The binder covered a largely helical face of its target, along with a loop between helices and a spot near the start of the chain, where charged side chains lay among aromatic and aliphatic ones. That target was a mandelate racemase/muconate lactonizing enzyme N-terminal domain-containing protein from a Dehalococcoidia bacterium, possibly just one domain of it. Every structure and binding outcome here was computed, and none was measured in an experiment.

Target sequence: MKIASVKAVYPKYENTVPSWRTHLWQIVVRIETDTGQTGWGFGGGGKAAVEIVNGHFSEILVGRPLNSLSDISEIWDYLYTESIPYGRKGIAIMALSGIDLSLYDILGKAEKKTSS

Starting antibody Fv: VH: EVQLQESGPSLVKPSQTLSLTCSVTGDSFSIKSWSWIRKFPGNKLEYMGYIRSSGNSKYHPSLKSRISITRDTSKNQYYLQLNSVTTEDTATYYCASRQLKVWGAGTTVTVSS VL: DIVLTQSPATLSVTPGDSVSLSCRASQSVGEYLHWYQQKSHESPRLLIKYADVLESGIPSRFSGSGSGTDFTLSINSVETEDFGMYFCQQSRKFPYTFGGGTKLEIK

Backbone model:
């Protein structure tokens, strides 16, 4: 299967305030494949991270193979080196975590279907 | 809208250093990974290497002893240096994005006495 | 290094013909193989990425197939602007390498 779309969103908050830092920082990454699989991952970095995923990383990701853990490693290594100008251990790495979790979610779902 | 343009000398003497510049425009992300590729007479393409967003470069093993890829991020410019050139280094030189989606126009360099 | 062997070296066709270009790798590249077109006096242009993904803006008459070591670029109903050089390139293992090219020319 191959990655067909990548999108990050900044979730809306309820009108209650348990922790304003948590609400300002979370992002959700959704990845879809050409086979109809959907994966989800939480990341960080707030609205800046959304722009990095949607404007930069999405362009790199679309079309890439996603069939094994080695494909995820290829993606991580590529995006990690591309993200260094945004700062080490910064907003871009939090965005990358959301992507990584989404990719693992897809492979986990695909593996369960094959096992069933 | 990303545009790449190579510049430098069209003629270099044997044993000298070939120095080329890649100027990048139209990109809102000024610190990215860029590649150098060359095309020899007879349509043979060679991936020479790239510079990572970190500033570290990776080189084709056959060129590693005499190639340098560097940058000036304030100018959004990327540089190729190839030391001790011979007539076998005569080629058209391209800069391109790391995934080879965007290419410069190319610059032809002849190595001759 | 992974050697990519393209065949045939030259294809002579009339506009409207359908053609297939071969690229064979000396070892598996998975689906990490890409196709480029280069016309006279132009830079290479990406056509197909990751074996079979059509690049945005490329006409649908171009298609790619294969995985591992054997890959094919197909052009359905060749147009006059399609004549030129075609290269495959692998991105599985550094150094990344190109095939020797196939020249598509008018018969």
């Amino acid at each position: 299967m191959k990655i067909a779309s990548v999108k990050a969103v900044y979730p809306k908050y309820e009108n209650t305030v348990p922790s304003w830092r948590t609400h300002l920082w979370q992002i959700v990454v959704r990845i879809e494949t050409d086979t109809g699989q959907t994966g989800w991952g939480f990341g960080g970095g707030g609205k800046a991270a959304v722009e990095i995923v949607n404007g930069h990383f999405s362009e790199i990701l679309v079309g890439r193979p996603l069939n094994s853990l080695s494909d995820i490693s290829e993606i991580w290594d590529y995006l990690y080196t591309e993200s260094i100008p945004y700062g080490r251990k910064g907003i871009a790495i939090m965005a990358l975590s959301g992507i990584d979790l989404s990719l693992y979610d897809i492979l986990g779902k695909a593996e369960k279907k094959t096992s069933s | 809208e990303v545009q790449l343009q190579e510049s430098g000398p069209s003629l270099v003497k044997p044993s000298q250093t070939l120095s080329l510049t890649c100027s990048v425009t139209g990109d809102s992300f000024s610190i990215k990974s860029w590649s150098w590729i060359r095309k020899f007479p007879g349509n043979k393409l060679e991936y020479m290497g790239y510079i990572r967003s970190s500033g570290n470069s990776k080189y084709h093993p056959s060129l590693k002893s005499r190639i340098s890829i560097t940058r000036d991020t304030s100018k959004n410019q990327y540089y190729l240096q190839l030391n001790s050139v011979t007539t076998e280094d005569t080629a058209t030189y391209y800069c391109a994005s790391r995934q080879l989606k965007v290419w410069g126009a190319g610059t032809t360099v002849t190595v001759s006495s | 290094d992974i050697v990519l062997t393209q065949s045939p070296a030259t294809l002579s066709v009339t506009p409207g013909d359908s053609v297939s270009l071969s690229c064979r790798a000396s070892q598996s590249v998975g689906e990490y193989l890409h196709w480029y077109q280069q016309k006279s006096h132009e830079s290479p242009r990406l056509l197909i990425k990751y074996a079979d993904v059509l690049e945005s803006g490329i006409p649908s008459r171009f298609s790619g197939s294969g995985s591992g070591t054997d890959f094919t670029l197909s052009i359905n109903s060749v147009e006059t602007e399609d004549f030129g050089m075609y290269f495959c390139q692998q991105s599985r293992k550094f150094p990344y390498t190109f095939g020797g090219g196939t020249k598509l020319e008018i018969k």

Binder residues are marked HC (heavy chain) or LC (light chain), and unmarked residues belong to the target. Numbering runs sequentially along each chain and follows no antibody scheme. Each variant was compared with its parent, the best design up to that point.

## Variant 1: LC Glu31

LC p.Glu31Gln was predicted to destabilize the complex severely. In the parent, this CDR-L1 glutamate formed a salt bridge with Lys2 and a hydrogen bond with Asn67, whereas the variant could not be placed reliably on the target. Glutamine has much the same shape but no charge, which suggests that the attraction to Lys2 mattered.

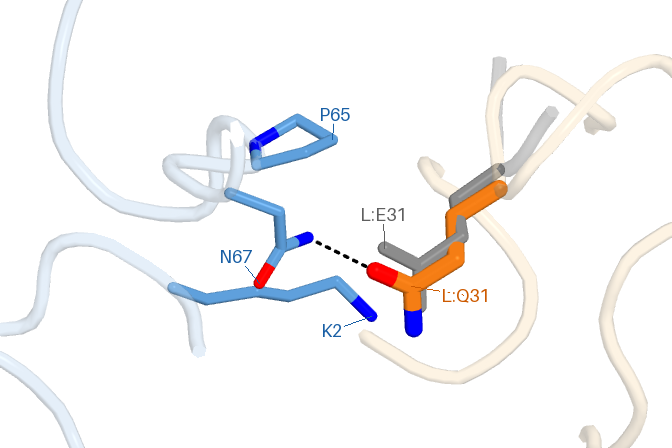
LC p.Glu31Gln near Lys2, Pro65 and Asn67, with the old side chain in gray, the new one in orange and the target residues in blue. The close-ups each come from a single predicted structure, whose polar contacts are dashed; the text goes by what most predictions agree on, which may be fewer bonds.

## Variant 2: HC Lys101

With HC p.Lys101His, computed binding stayed about level, and the parent was kept. The CDR-H3 lysine had only grazed Glu59, and histidine made no lasting contact. Elsewhere, HC Ser30 gained a hydrogen bond to Glu59 while HC Ile31 left Pro85, changes that may have offset each other.

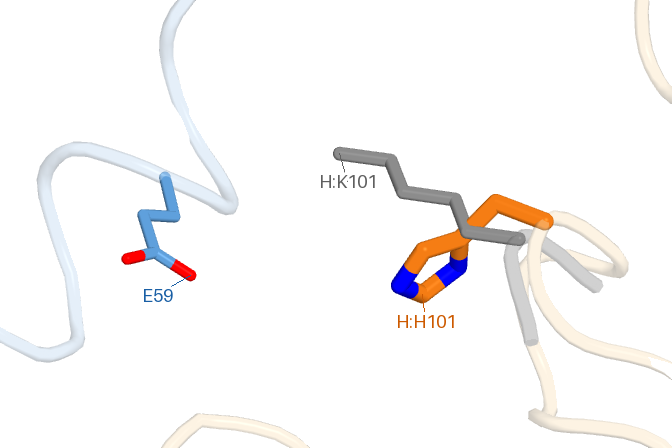
HC p.Lys101His, shown with Glu59.

## Variant 3: LC Tyr50

LC p.Tyr50Gln was expected to hurt badly. This CDR-L2 tyrosine lay against Lys2 and the loop residues Gly63, Arg64 and Pro65, and made a backbone hydrogen bond with Lys2. Glutamine left the binding mode uncertain, perhaps because a slim, flexible side chain could not cover the loop as a flat ring did.

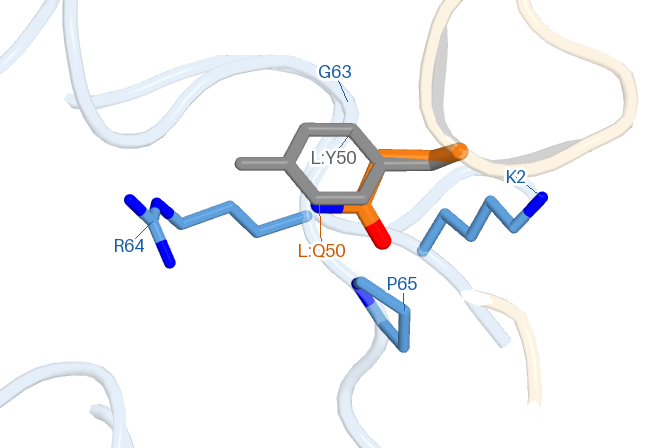
LC p.Tyr50Gln laid onto the parent's pose, with Lys2, Gly63, Arg64 and Pro65.

## Variant 4: LC Tyr50

Computed binding dropped steeply with LC p.Tyr50Leu. No dependable arrangement replaced the tyrosine's fit against Lys2 and the Gly63 to Pro65 loop. Leucine is hydrophobic but shorter, branched and without a hydroxyl, so nonpolar character alone was apparently not enough.

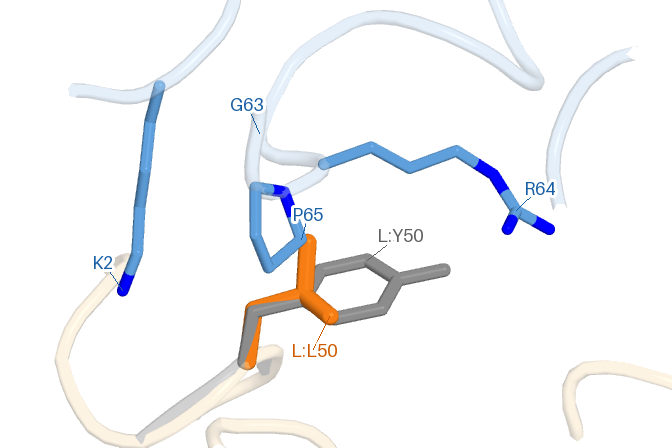
LC p.Tyr50Leu superimposed on the parent's pose, beside Lys2, Gly63, Arg64 and Pro65.

## Variant 5: LC Asp52

LC p.Asp52Gln was predicted to be very harmful. The CDR-L2 aspartate had joined LC Glu31 in salt bridging to Lys2, and without it the model found no convincing complex. Glutamine is longer as well as neutral, but together with variant 1 the result suggested that Lys2 needed both acidic partners.

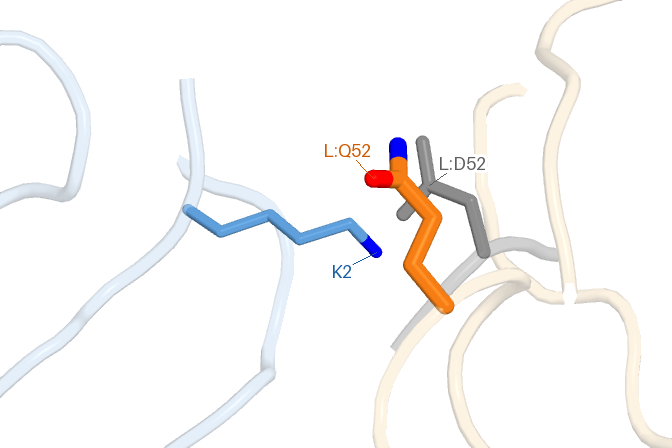
LC p.Asp52Gln, shown with Lys2.

## Variant 6: LC Tyr32

A large fall in computed binding followed LC p.Tyr32Asp. The CDR-L1 tyrosine rested on Pro65 and hydrogen bonded to Asp71, while the variant's position on the target was unresolved. Aspartate removed the ring and introduced a negative charge near Asp71 and Glu74, and either change could have been costly.

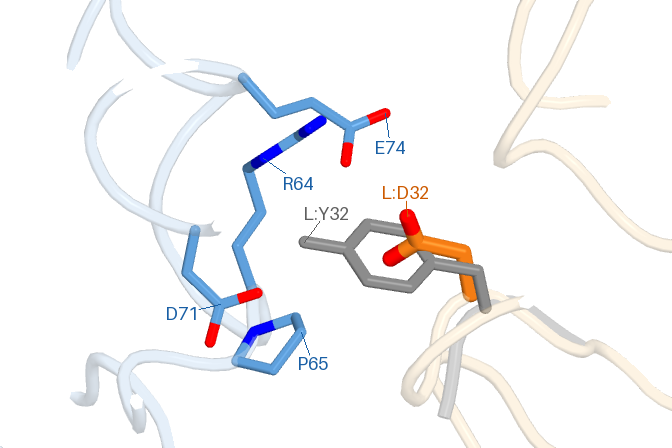
LC p.Tyr32Asp among Arg64, Pro65, Asp71 and Glu74.

## Variant 7: HC Ile31

HC p.Ile31Trp was predicted to destabilize the complex. Isoleucine in CDR-H1 had touched Pro85, and tryptophan leaned on Tyr86 instead. HC Lys32 gained a salt bridge with Glu59, and LC Tyr32 reached Glu74. These new contacts do not explain the decline, though fitting in the bulky indole may have strained the interface.

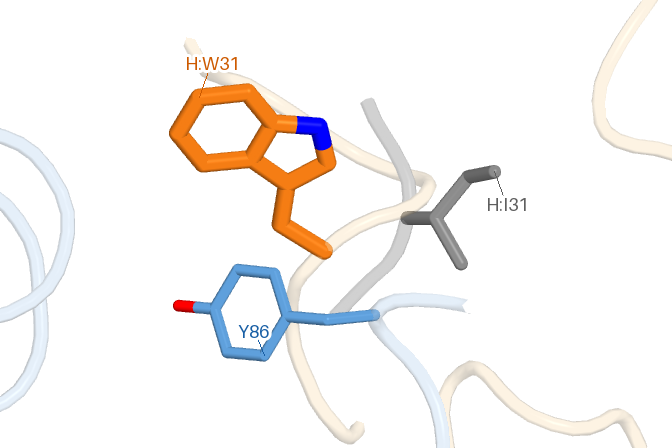
HC p.Ile31Trp beside Tyr86, with the old binder laid onto the new pose.

## Variant 8: LC Tyr50

LC p.Tyr50Gly was expected to hurt a great deal. Glycine offered no side chain to lay over Lys2, Gly63, Arg64 and Pro65, and no trustworthy pose emerged. It could in principle still make a backbone hydrogen bond, so the tyrosine's value probably lay in its side chain.

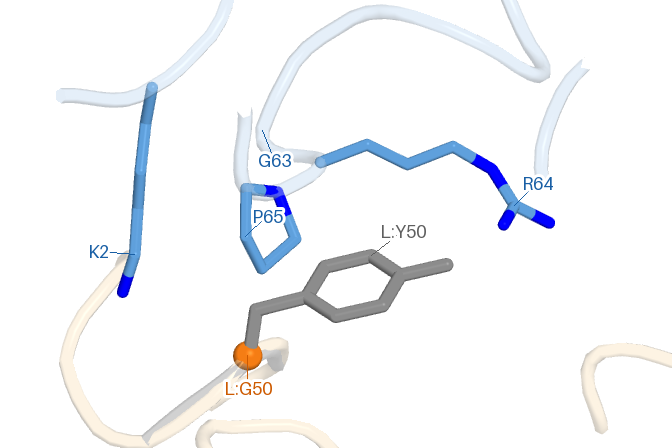
LC p.Tyr50Gly placed on the parent's pose, with Lys2, Gly63, Arg64 and Pro65.

## Variant 9: LC Tyr32

For LC p.Tyr32Ala, computed binding went down sharply. A methyl group could neither match the ring's coverage of Pro65 nor hydrogen bond to Asp71, and the model could not settle on a binding mode. Since alanine is neutral, losing the tyrosine seemed damaging even without added repulsion.

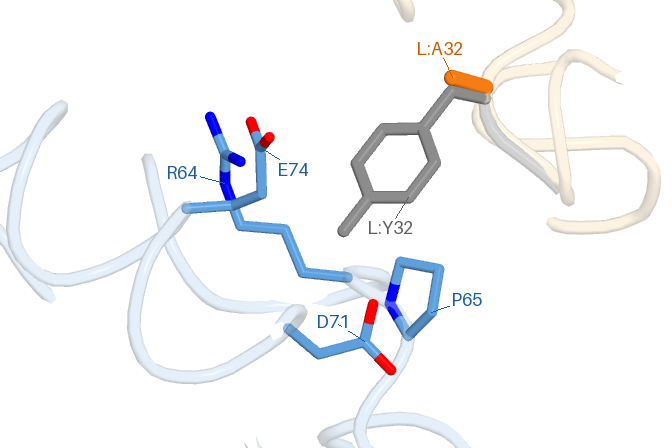
LC p.Tyr32Ala overlaid on the parent's pose, near Arg64, Pro65, Asp71 and Glu74.

## Variant 10: HC Gln99

HC p.Gln99Asn was predicted to be harmless, though no improvement, so the parent stayed. The CDR-H3 glutamine hydrogen bonded to Arg64 and sat against Tyr78. The shorter asparagine lost that bond and only brushed Tyr78, implying that neither contact was essential while an amide occupied the site.

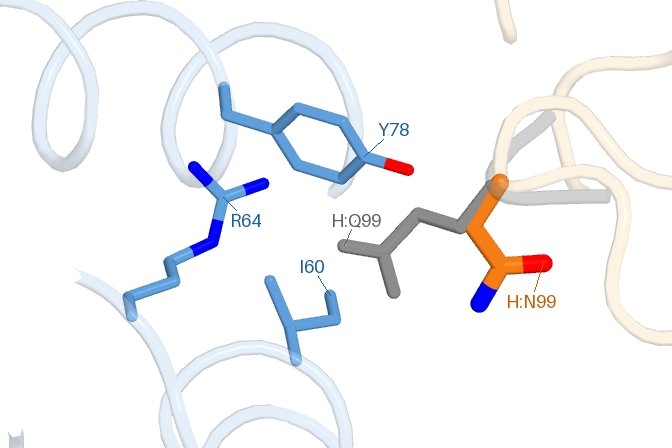
HC p.Gln99Asn with Ile60, Arg64 and Tyr78.

## Variant 11: HC Arg52

HC p.Arg52Leu was predicted to stabilize the complex, and this variant became the parent. The CDR-H2 arginine had hardly reached Thr81, whereas leucine settled against it. A compact nonpolar side chain plausibly suited the threonine's methyl group better than a long, charged one. LC Tyr32 also picked up contact with Glu74, although that had happened in variant 7 without an overall gain.

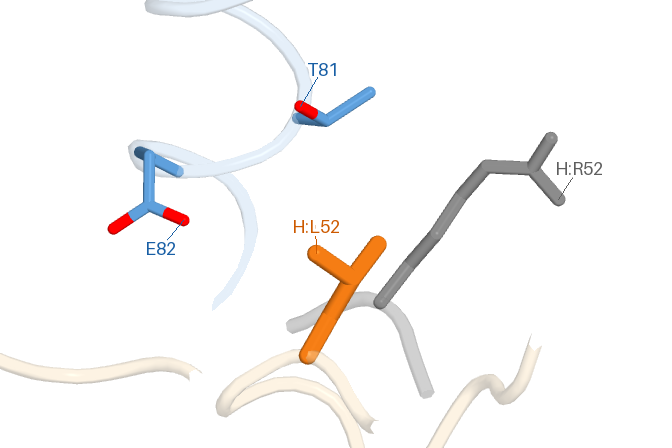
HC p.Arg52Leu next to Thr81 and Glu82.

## Variant 12: HC Gln99

HC p.Gln99Leu sent computed binding far down. In the new parent, glutamine touched Ile60 and Tyr78 and hydrogen bonded to Arg64; leucine kept only Tyr78. Asparagine had given up the same bond at no evident cost, albeit in the earlier parent. The likelier problem was therefore a branched, wholly nonpolar group in a partly charged setting.

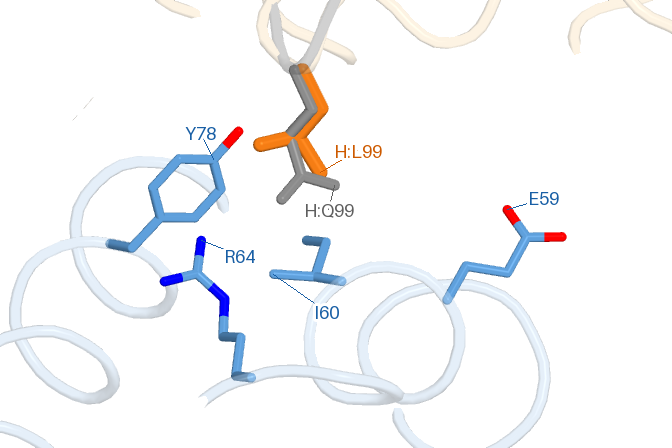
HC p.Gln99Leu among Glu59, Ile60, Arg64 and Tyr78.

## Variant 13: HC Ser53

HC p.Ser53Gly was predicted to be helpful and was carried forward alongside HC Leu52. Serine had pressed against Pro85, which glycine only skimmed, and HC Ser30 gained a hydrogen bond to Glu59. That bond had also appeared in the neutral variant 2, so the contacts are an incomplete explanation. Glycine may have relieved crowding or let CDR-H2 adopt a more comfortable turn.

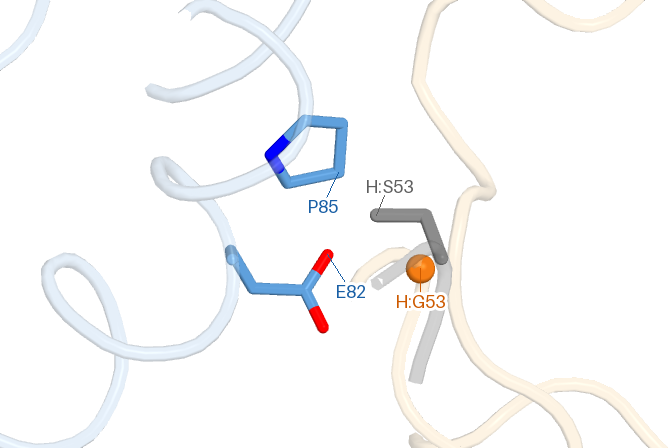
HC p.Ser53Gly near Glu82 and Pro85.

## Variant 14: LC Tyr50

LC p.Tyr50Asp was predicted to destabilize the complex greatly. The parent's tyrosine covered Gly63, Arg64 and Pro65 and now hydrogen bonded to Arg64, in addition to its backbone bond with Lys2. Aspartate yielded no credible pose despite those basic neighbors, suggesting that complementary charge could not stand in for the ring.

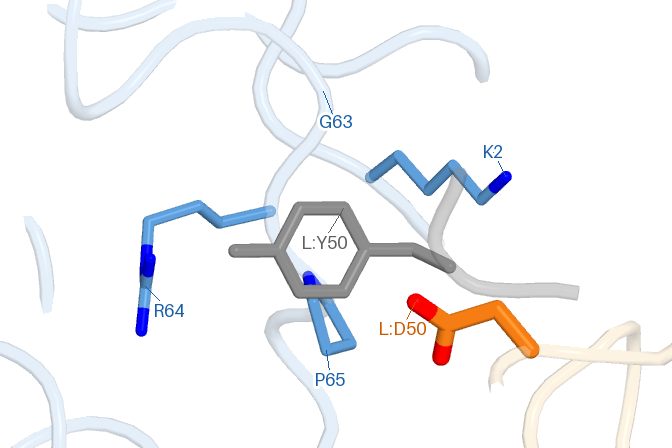
LC p.Tyr50Asp laid over the target residues Lys2, Gly63, Arg64 and Pro65.

## Variant 15: HC Ser54

Computed binding went down with HC p.Ser54Leu. Serine in CDR-H2 touched Ile84, and leucine reached both Ile84 and Pro85, but HC Lys32 lost contact with His56. The larger side chain may have nudged the heavy chain out of place, outweighing the extra hydrophobic contact.

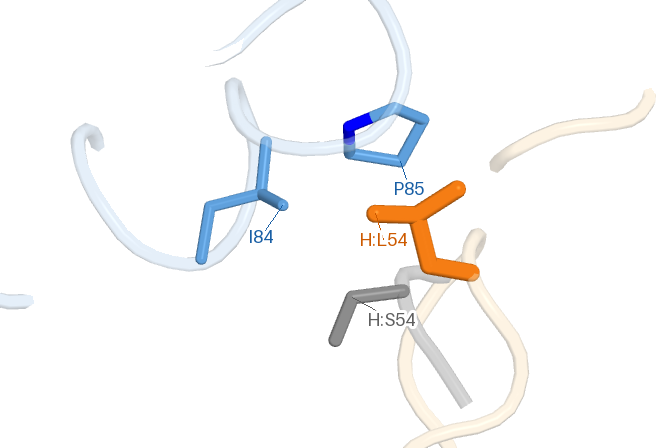
HC p.Ser54Leu beside Ile84 and Pro85.

## Variant 16: LC Lys93

LC p.Lys93Ser was expected to make little difference and was not retained. Neither lysine nor serine at this CDR-L3 position engaged the target consistently, which probably explains why size and charge mattered so little.

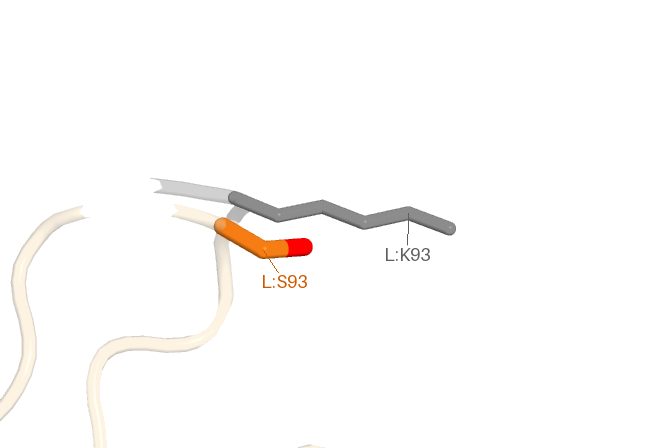
LC p.Lys93Ser, with no target residue close enough to be drawn.

## Variant 17: LC Tyr32

LC p.Tyr32Glu was predicted to be harmful. The parent's tyrosine lay against Pro65 and Glu74 and hydrogen bonded to Asp71. Glutamate lost these interactions and put its negative charge close to Glu74, while LC Glu31 lost its hydrogen bond to Asn67. Repulsion probably added to the cost of removing the ring, though the drop was milder than with aspartate or alanine in the starting design.

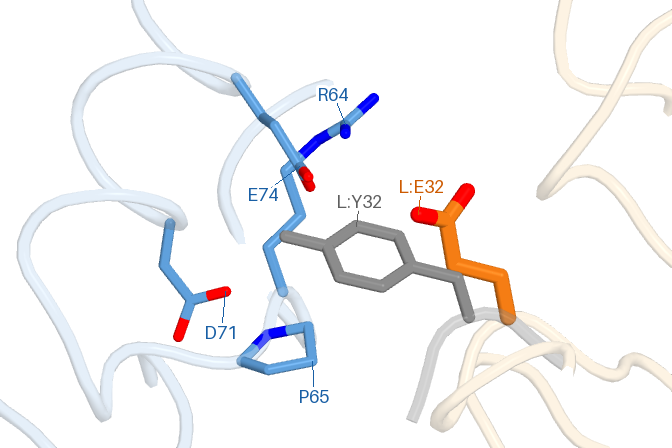
LC p.Tyr32Glu with Arg64, Pro65, Asp71 and Glu74.

## Variant 18: HC Leu52

HC p.Leu52Gln was expected to hurt. Both side chains rested against Thr81, so contact alone did not account for the difference. With leucine preferred over both arginine and glutamine, the position appeared to favor a nonpolar group, perhaps because a polar one gave up water without gaining a partner.

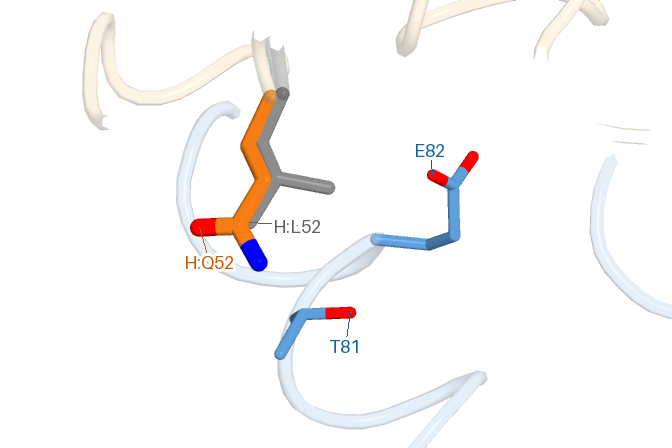
HC p.Leu52Gln next to Thr81 and Glu82.

## What the predictions favored

The best design was variant 13, carrying HC p.Arg52Leu + p.Ser53Gly and an unchanged light chain. Its computed binding was far above that of the starting Fv, and its interface was modelled with confidence.

Final design: VH: EVQLQESGPSLVKPSQTLSLTCSVTGDSFSIKSWSWIRKFPGNKLEYMGYILGSGNSKYHPSLKSRISITRDTSKNQYYLQLNSVTTEDTATYYCASRQLKVWGAGTTVTVSS VL: DIVLTQSPATLSVTPGDSVSLSCRASQSVGEYLHWYQQKSHESPRLLIKYADVLESGIPSRFSGSGSGTDFTLSINSVETEDFGMYFCQQSRKFPYTFGGGTKLEIK

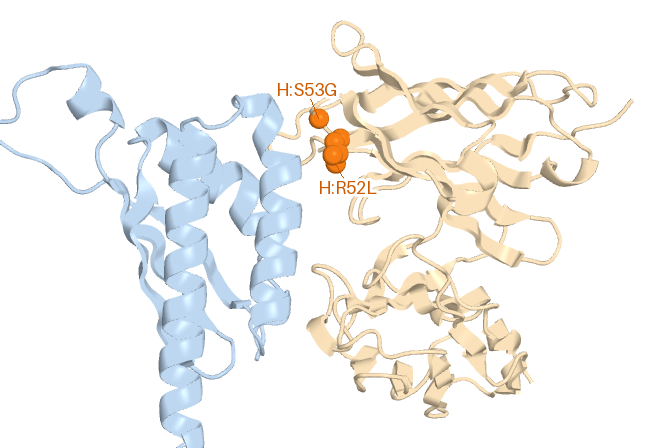
The whole final complex, with the target in pale blue, the binder in pale orange and the side chains that differ from the start as orange spheres.

On the light chain, the predictions favored acids at LC 31 and LC 52 to pair with Lys2. They also favored tyrosine at LC 50, over the Gly63 to Pro65 loop, and at LC 32, against Pro65, Asp71 and Glu74. Every replacement tried at these positions lowered computed binding, although no other aromatic residue was tested.

On the heavy chain, the final model had HC Arg98 salt bridging to Glu82, hydrogen bonding to Thr81 and lying against Tyr78. HC Ser33 also bonded to Glu82, HC Phe29 and HC Lys32 met His56 and Tyr86, and HC Ser30 and HC Lys101 engaged Glu59. Of these, only HC Lys101 was varied, before its salt bridge appeared, so their importance was inferred from structure alone.

Where the heavy chain was explored, the predictions favored nonpolar leucine at HC 52 against Thr81, glycine at HC 53 beside Pro85, a small residue at HC 54 and an amide at HC 99. They argued against extra bulk at HC 31 or HC 54, leucine at HC 99, negative charge at LC 32 near Asp71 and Glu74, and stripping the light chain of its acids at Lys2 or its rings around Pro65.